The target is the N-terminal domain of a lysozyme inhibitor LprI-like protein from Enterobacterales. The site is largely helical, with hydrophobic side chains lying between acidic groups and polar loops. The binder is a 79-residue minibinder that starts out meeting this surface with its second and third helices. Every structure and binding outcome here is computed rather than measured.

Target sequence: MKLFSVLSFFIILISASDKDKKNTNEIIEKCMNIKYSPDVIDCMMKKEKETKKAYNKEFEAYLKSELNQDEISRDKESFTKLAREAKEGWDLYSENECLAEAASYEKNNDGYNATYNICLIEKNTQRINYYKEHKH

Starting binder sequence: SSSKRRELEERLIELIEKFAELIEKAENGDDKEDIKREARKRARELGRLLDEMEEEGVSDDILRIARQLLIEFIRIARQ

This is the structural model for those sequences.
Amino acid sequence: MKLFSVLSFFIILISASDKDKKNTNEIIEKCMNIKYSPDVIDCMMKKEKETKKAYNKEFEAYLKSELNQDEISRDKESFTKLAREAKEGWDLYSENECLAEAASYEKNNDGYNATYNICLIEKNTQRINYYKEHKH
Amino acid sequence: SSSKRRELEERLIELIEKFAELIEKAENGDDKEDIKREARKRARELGRLLDEMEEEGVSDDILRIARQLLIEFIRIARQ
Repeated sequence: MKLFSVLSFFIILISASDKDKKNTNEIIEKCMNIKYSPDVIDCMMKKEKETKKAYNKEFEAYLKSELNQDEISRDKESFTKLAREAKEGWDLYSENECLAEAASYEKNNDGYNATYNICLIEKNTQRINYYKEHKH
Repeated sequence: SSSKRRELEERLIELIEKFAELIEKAENGDDKEDIKREARKRARELGRLLDEMEEEGVSDDILRIARQLLIEFIRIARQ
């Protein structure tokens, strides 16, 4: 077993929460390197939109992959309905939780916007990782 | 005014010093929830300072430092 293989094994054993925070931090670092300072916050808004789009795309890929499994029960219609309802629940939870976190700031100042978008980037990333890990 | 801008910039320096102290406390094993709570408090203070600095025409180089610091406080608060 080479050192690189051991490190890969430890990364796999790290909790999903830790991986999601690392991915989120990597995204945020890209915005912090922007030279023109007003664009830093706008970058976070753009990254939230990008990760939201990726999250929605990954959900549809996950759903398609699960429905194509021969081992899925004859309740494919029920699975689809429940999976979409779970996604809707997550979307509502994420929006409300991130707005609540941002609410301690004055509305629409940099602290408000950064907190809201960083929170959502993390939520989007969490679901992307979830779908990738549970695909067959 | 230049006097007001210098006052705001000095408040930014104080927040930079508070960040360094907060990092030292975290490295010394202080309670994680206390660290996060202080980071949130400083992030709110810095958000208000940023609004004032923009209104007073503080330079973009200084605003960039302030925004970077704000993001660092927010990241600690969200750990």

Each candidate is made from, and compared with, the best design so far, called the parent. Swaps always refer to binder residues.

## Candidate 1: L50H, L63T, R78K

In helix 2, L50 grazes target D110, and in helix 3, L63 grazes target S37. Further along helix 3, R78 forms salt bridges with target E101 and E122, rests against E101, I118 and C119, and hydrogen-bonds through its backbone to K21. Predicted affinity declines from the parent's.

H50 now lies against target D110, while T63 has no stable partner. K78 keeps the salt bridges but no longer packs against target E101, and binder A43 and R44 lose their packing with target Y105. Lysine may be an imperfect substitute for arginine, but the swaps cannot be judged separately.

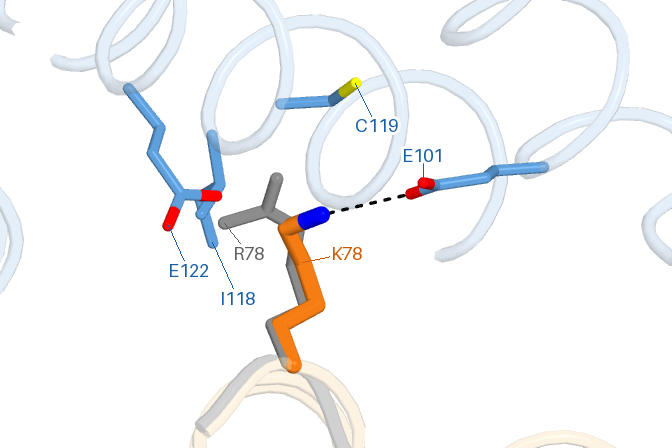
R78K beside target E101, I118, C119 and E122, with the old side chain gray, the new one orange and target residues blue. In every panel, a dashed line is a polar contact in that particular model; the text follows the consensus of the predictions, so the two can differ.

## Candidate 2: R44H, L70W, Q79F

R44, in helix 2, lies against target S104 and Y105. L70, in helix 3, sits on target D110 and G111, and the terminal Q79 brushes target K21. With these swaps, binding is expected to decrease sharply.

The variant has no reliable docked arrangement, so new contacts cannot be read. Tryptophan may be too large for the space beside target G111, though either other swap could contribute.

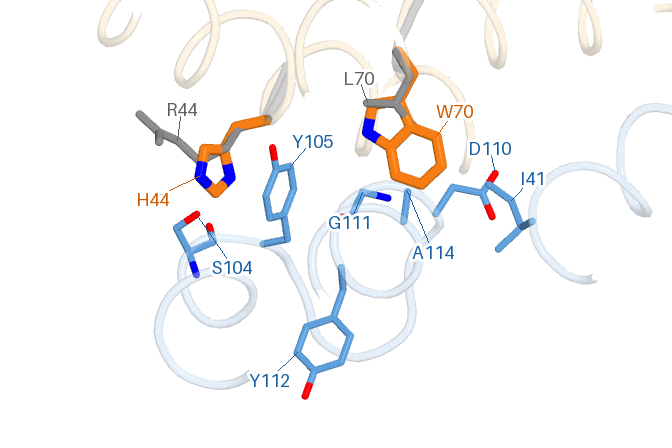
L70W and R44H, overlaid on the parent's pose, near target S104, Y105, D110 and G111.

## Candidate 3: R44K, E72L, I74L, R78D

Binder R44 contacts target S104 and Y105, and R78 pairs with target E101 and E122. In helix 3, E72 touches target M32, while I74 lightly meets target Y105, G111, A114, T115 and I118. Should the binder carry these swaps, its predicted affinity falls steeply.

The pose shifts. K44 keeps its neighbors, L72 adds target F9, and L74 settles on target A114, but binder R75 loses its salt bridge to target E29. D78 puts a negative charge beside target E101. Trading attraction for repulsion is a likely cause, although it is not tested alone.

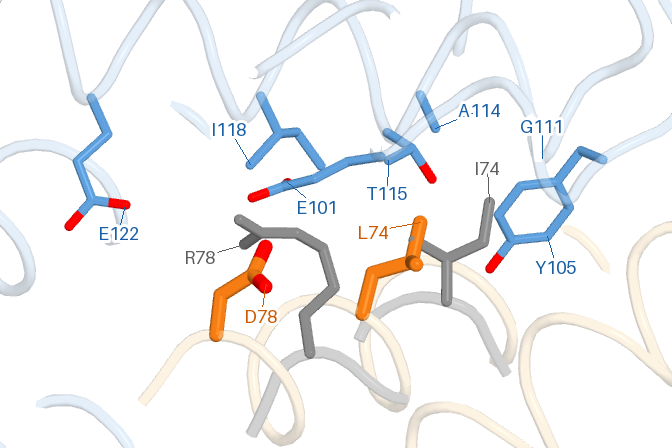
R78D and I74L with target E101, A114, I118 and E122.

## Candidate 4: L50V, L63E, L70Y

L50 and L63 only skim target D110 and S37, respectively, whereas L70 rests on target D110 and G111. Predicted affinity shows a large decline from the parent's.

No dependable pose emerges. A bulky aromatic at binder position 70 is again a suspect, but a charge replacing leucine at 63 could also disturb the binder.

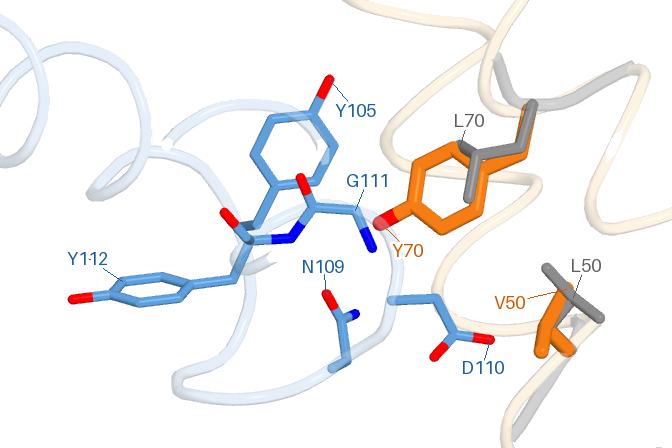
L70Y and L50V, overlaid on the parent's pose, near target N109, D110 and G111.

## Candidate 5: R78S

This swap changes only the arginine that reaches target E101 and E122 across I118 and C119. Binding is expected to decrease greatly relative to the parent.

S78 retains just the backbone hydrogen bond to target K21. Serine is short and neutral, so the loss of both charge pairing and packing probably explains the result.

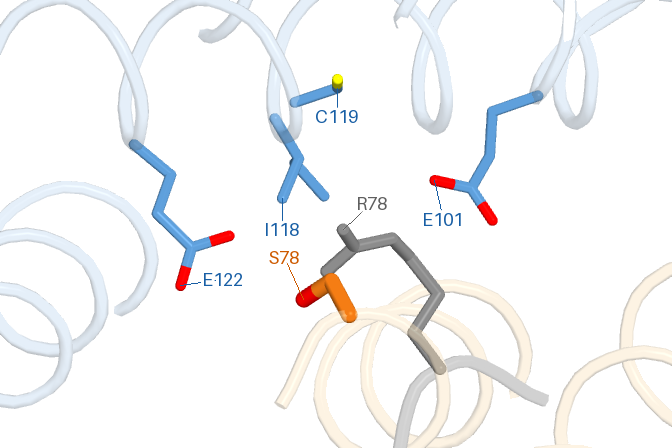
R78S with target E101, I118, C119 and E122.

## Candidate 6: R48E

R48, in helix 2, leans on E106 in a target loop. Should the binder carry R48E, its predicted affinity holds about steady.

E48 makes only a glancing contact with target N109. Tolerance of a charge reversal suggests that the original contact contributes little.

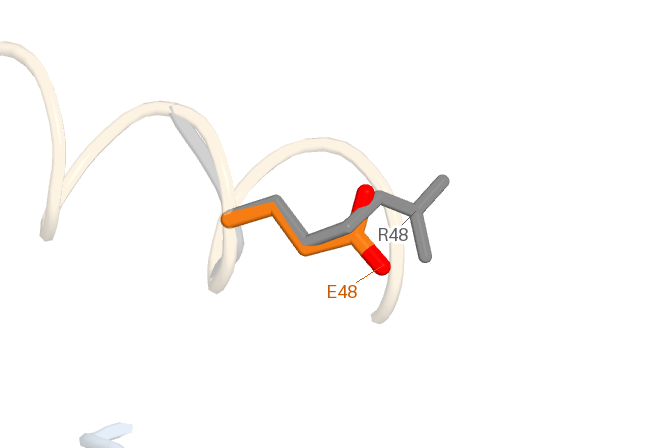
R48E, with no target residue close enough to be drawn.

## Candidate 7: R78I

The parent's R78 combines salt bridges to target E101 and E122 with packing on I118 and C119. Predicted affinity declines, though less than with serine.

I78 lies against target E101 and I118 but forms no salt bridges. Hydrophobic bulk seems to recover part of arginine's contribution, implying that both packing and charge matter.

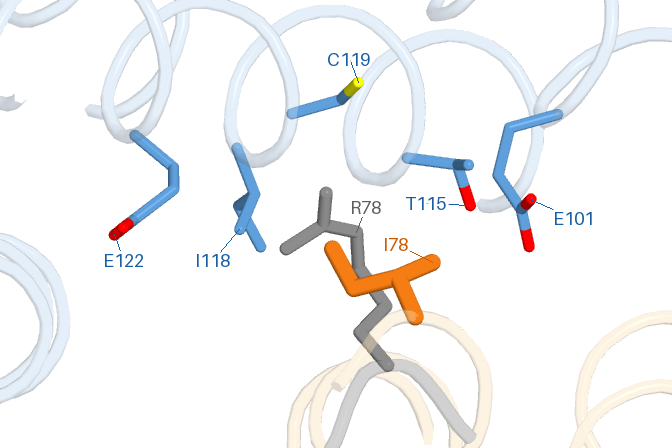
R78I among target E101, T115, I118, C119 and E122.

## Candidate 8: R48Q

The binder arginine resting on target E106 becomes a neutral amide. Binding is expected to stay roughly level with the parent's.

Q48 just brushes target E106 and N109. Positive, negative and neutral residues fare alike here, as one might expect at an exposed rim.

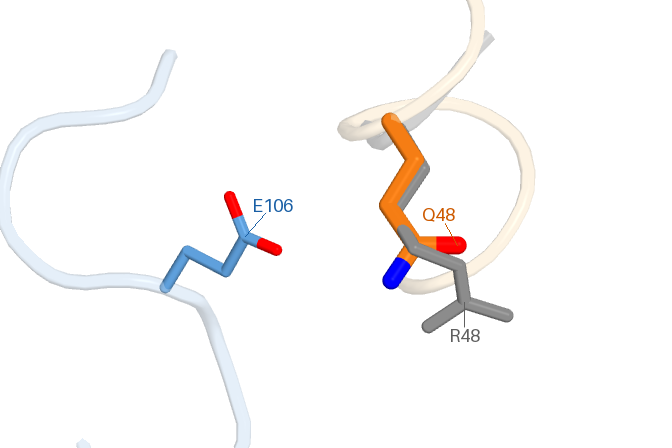
R48Q beside target E106.

## Candidate 9: R64E, L70Q, I74K, Q79D

R64, in helix 3, hydrogen-bonds to the backbone of target I34 and lies along K35 and S37. L70 sits on target D110 and G111, I74 grazes the target surface around A114, and Q79 skims target K21. With these swaps, predicted affinity falls a long way.

The modelling yields no trustworthy complex. Glutamate cannot donate arginine's hydrogen bond, and two hydrophobic side chains become polar, so several causes are plausible. Every candidate that replaces L70 has lost its pose, but always with other swaps present.

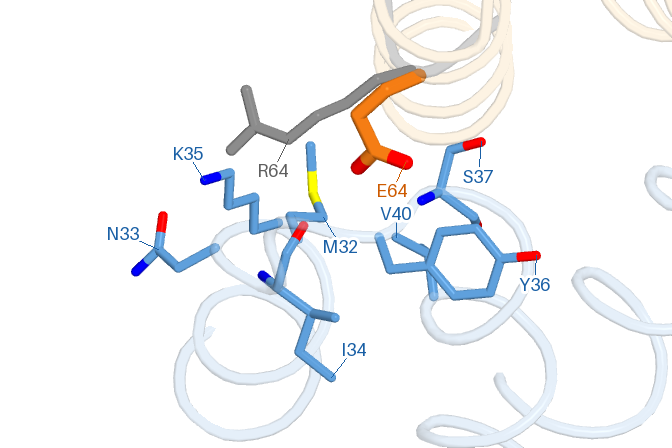
R64E, overlaid on the parent's pose, near target I34, K35 and S37.

## Candidate 10: D51I

D51, in helix 2, sits near the similarly charged target E106. Predicted affinity shows no real departure from the parent's.

I51 barely reaches target N109. Removing the apparent repulsion brings no clear benefit, perhaps because water already screens it.

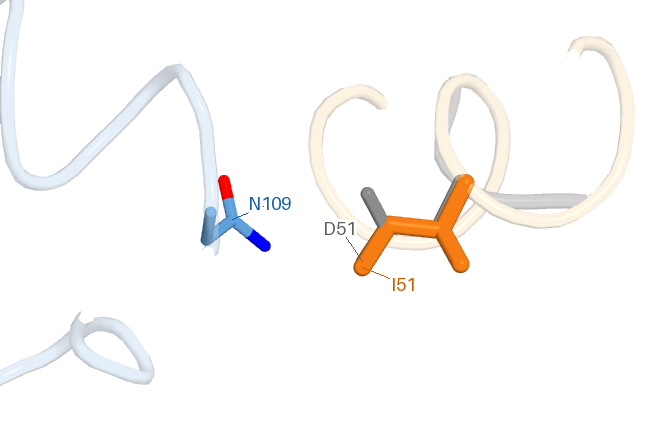
D51I beside target N109.

## Candidate 11: R67V

R67, midway along helix 3, touches and hydrogen-bonds to target S37 and forms a salt bridge with target D110. Binding is expected to increase, and this candidate becomes the parent.

V67 gives up those polar bonds and nestles against target V40 and I41. Covering these hydrophobic side chains appears to be worth more than the salt bridge. Binder A26 and Q79 also pick up target L13 and I14, respectively.

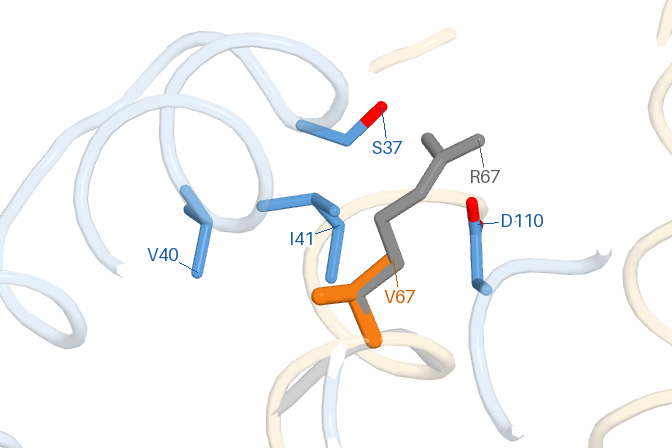
R67V with target S37, V40, I41 and D110.

## Candidate 12: I65T

In the new parent, I65 of helix 3 touches F4 near the target's N-terminus. Should the binder carry I65T, its predicted affinity is essentially unchanged, so the parent stays.

T65 has no lasting target contact, and binder A26 lets go of target L13. These contacts with the N-terminal segment seem dispensable.

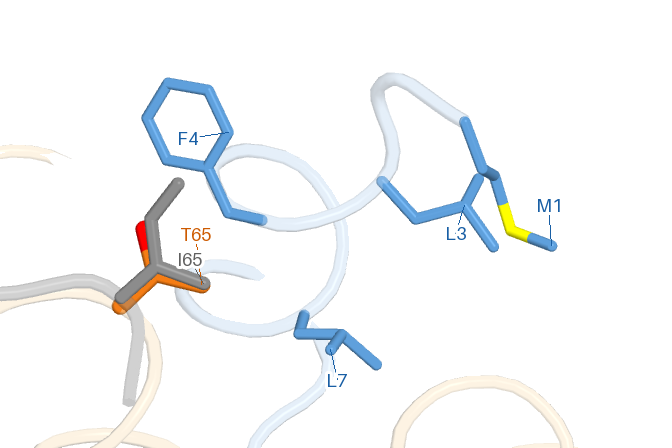
I65T near target M1, L3, F4 and L7.

## Candidate 13: V67L

Binder V67 rests on target V40 and I41. Predicted affinity improves over the parent's, and the swap is carried forward.

L67 keeps both neighbors and also reaches target S37 and D110. The longer hydrophobic side chain probably fills the space more completely, combining valine's contacts with some of arginine's reach.

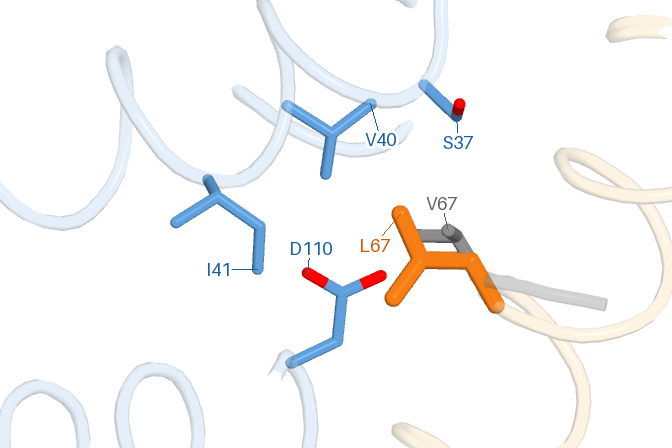
V67L with target S37, V40, I41 and D110.

## Candidate 14: R40L, E54K, R64Y

In helix 2, R40 has no regular target partner, and E54 sits near the like charge of target D110. R64 now hydrogen-bonds to the backbone of target M32 and I34 and lies against K35, S37 and V40. Binding is expected to increase, and all three swaps enter the parent.

L40 meets target Y105, and K54 forms a salt bridge with target D110. Y64 keeps the bond to target M32 and spreads across I34, K35, S37 and V40. Hydrophobic contact, complementary charge and a ring with a hydrogen-bond donor could each help, but their shares are unknown.

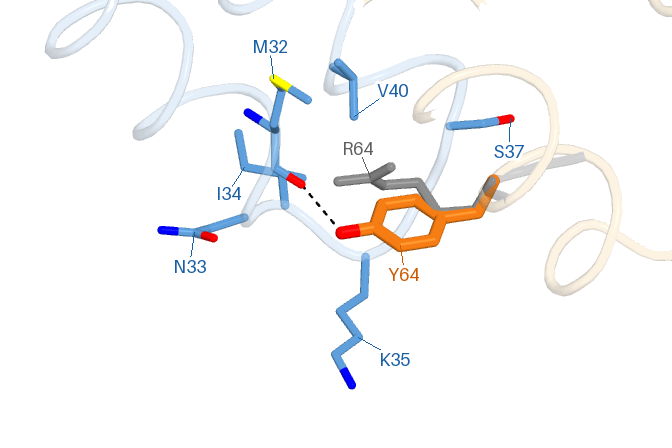
R64Y with target M32, I34, K35, S37 and V40.

## Candidate 15: I23M, A43S, R44Q, Q68I

I23, in helix 1, makes no consistent target contact. In helix 2, A43 touches target Y105, and R44 touches both S104 and Y105. Q68, in helix 3, rests on target M32 and hydrogen-bonds to its backbone. With these swaps, predicted affinity rises, and all four are kept.

S43 hydrogen-bonds to target Y105 and Q44 to the backbone of target S104, while both pack against Y105. I68 loses the hydrogen bond but offers target M32 a hydrophobic surface, and M23 still has no steady partner. The gain may reflect better matching of polar and nonpolar groups, though no swap is isolated.

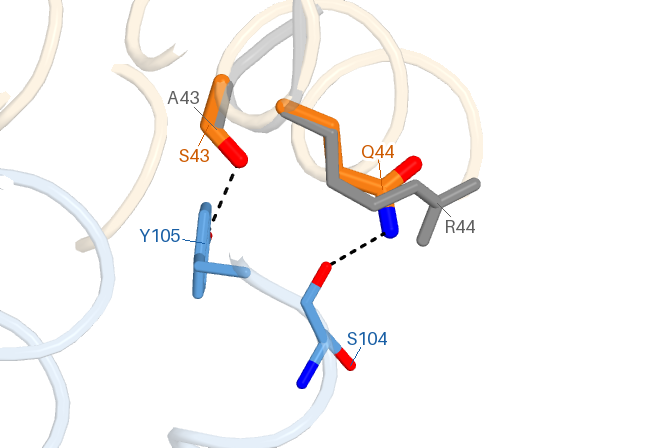
R44Q and A43S beside target S104 and Y105.

## Candidate 16: I13V

I13, in helix 1, has no persistent contact with the target. Predicted affinity stays about the same, and the parent is retained.

V13 likewise finds no stable partner, so this small trim probably leaves the interface undisturbed.

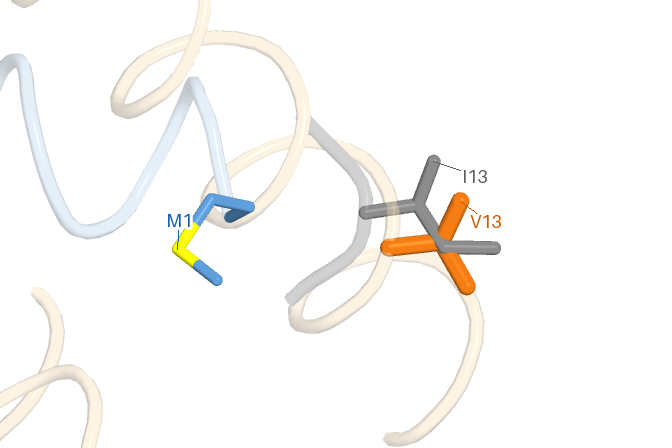
I13V near target M1.

## The design and its lessons

Candidate 15 is the best overall, with a confidently modelled interface and much stronger predicted binding than the start. It carries I23M, R40L, A43S, R44Q, E54K, R64Y, R67L and Q68I.

Final binder sequence: SSSKRRELEERLIELIEKFAELMEKAENGDDKEDIKREALKRSQELGRLLDEMKEEGVSDDILYIALILLIEFIRIARQ

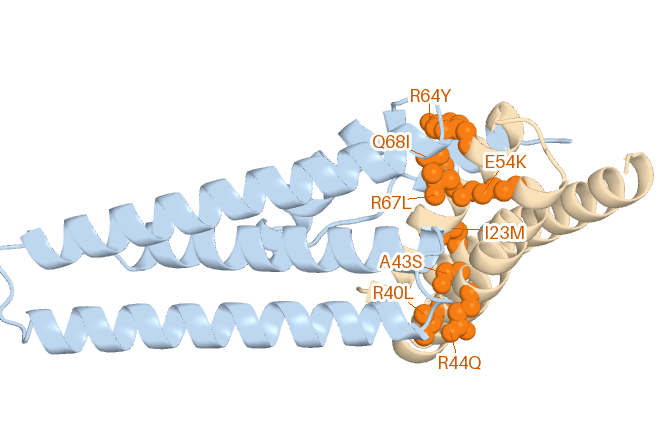
The whole final complex, with the target pale blue, the binder pale orange and side chains that differ from the start as orange spheres.

The predictions favor a third helix with a hydrophobic middle and a positive end. The clearest evidence is for binder L67 over target V40 and I41, and for binder R78, which pairs with target E101 and E122 while covering I118 and C119. Binder I68 and I71 cover target M32, and L70 sits on target G111. Binder D60 hydrogen-bonds to target S37 and R75 pairs with target E29, though neither is ever swapped.

Supported only in combination are binder Y64 along the target's K35 loop, a positive residue at 54 facing target D110, and hydrogen-bonding residues at 43 and 44 facing target S104 and Y105. Binder positions 13, 48, 51 and 65 tolerate the swaps tried. The predictions argue against returning arginine to 67, against a neutral residue at 78 and, less directly, against an acid at 78 or an aromatic or polar replacement for L70.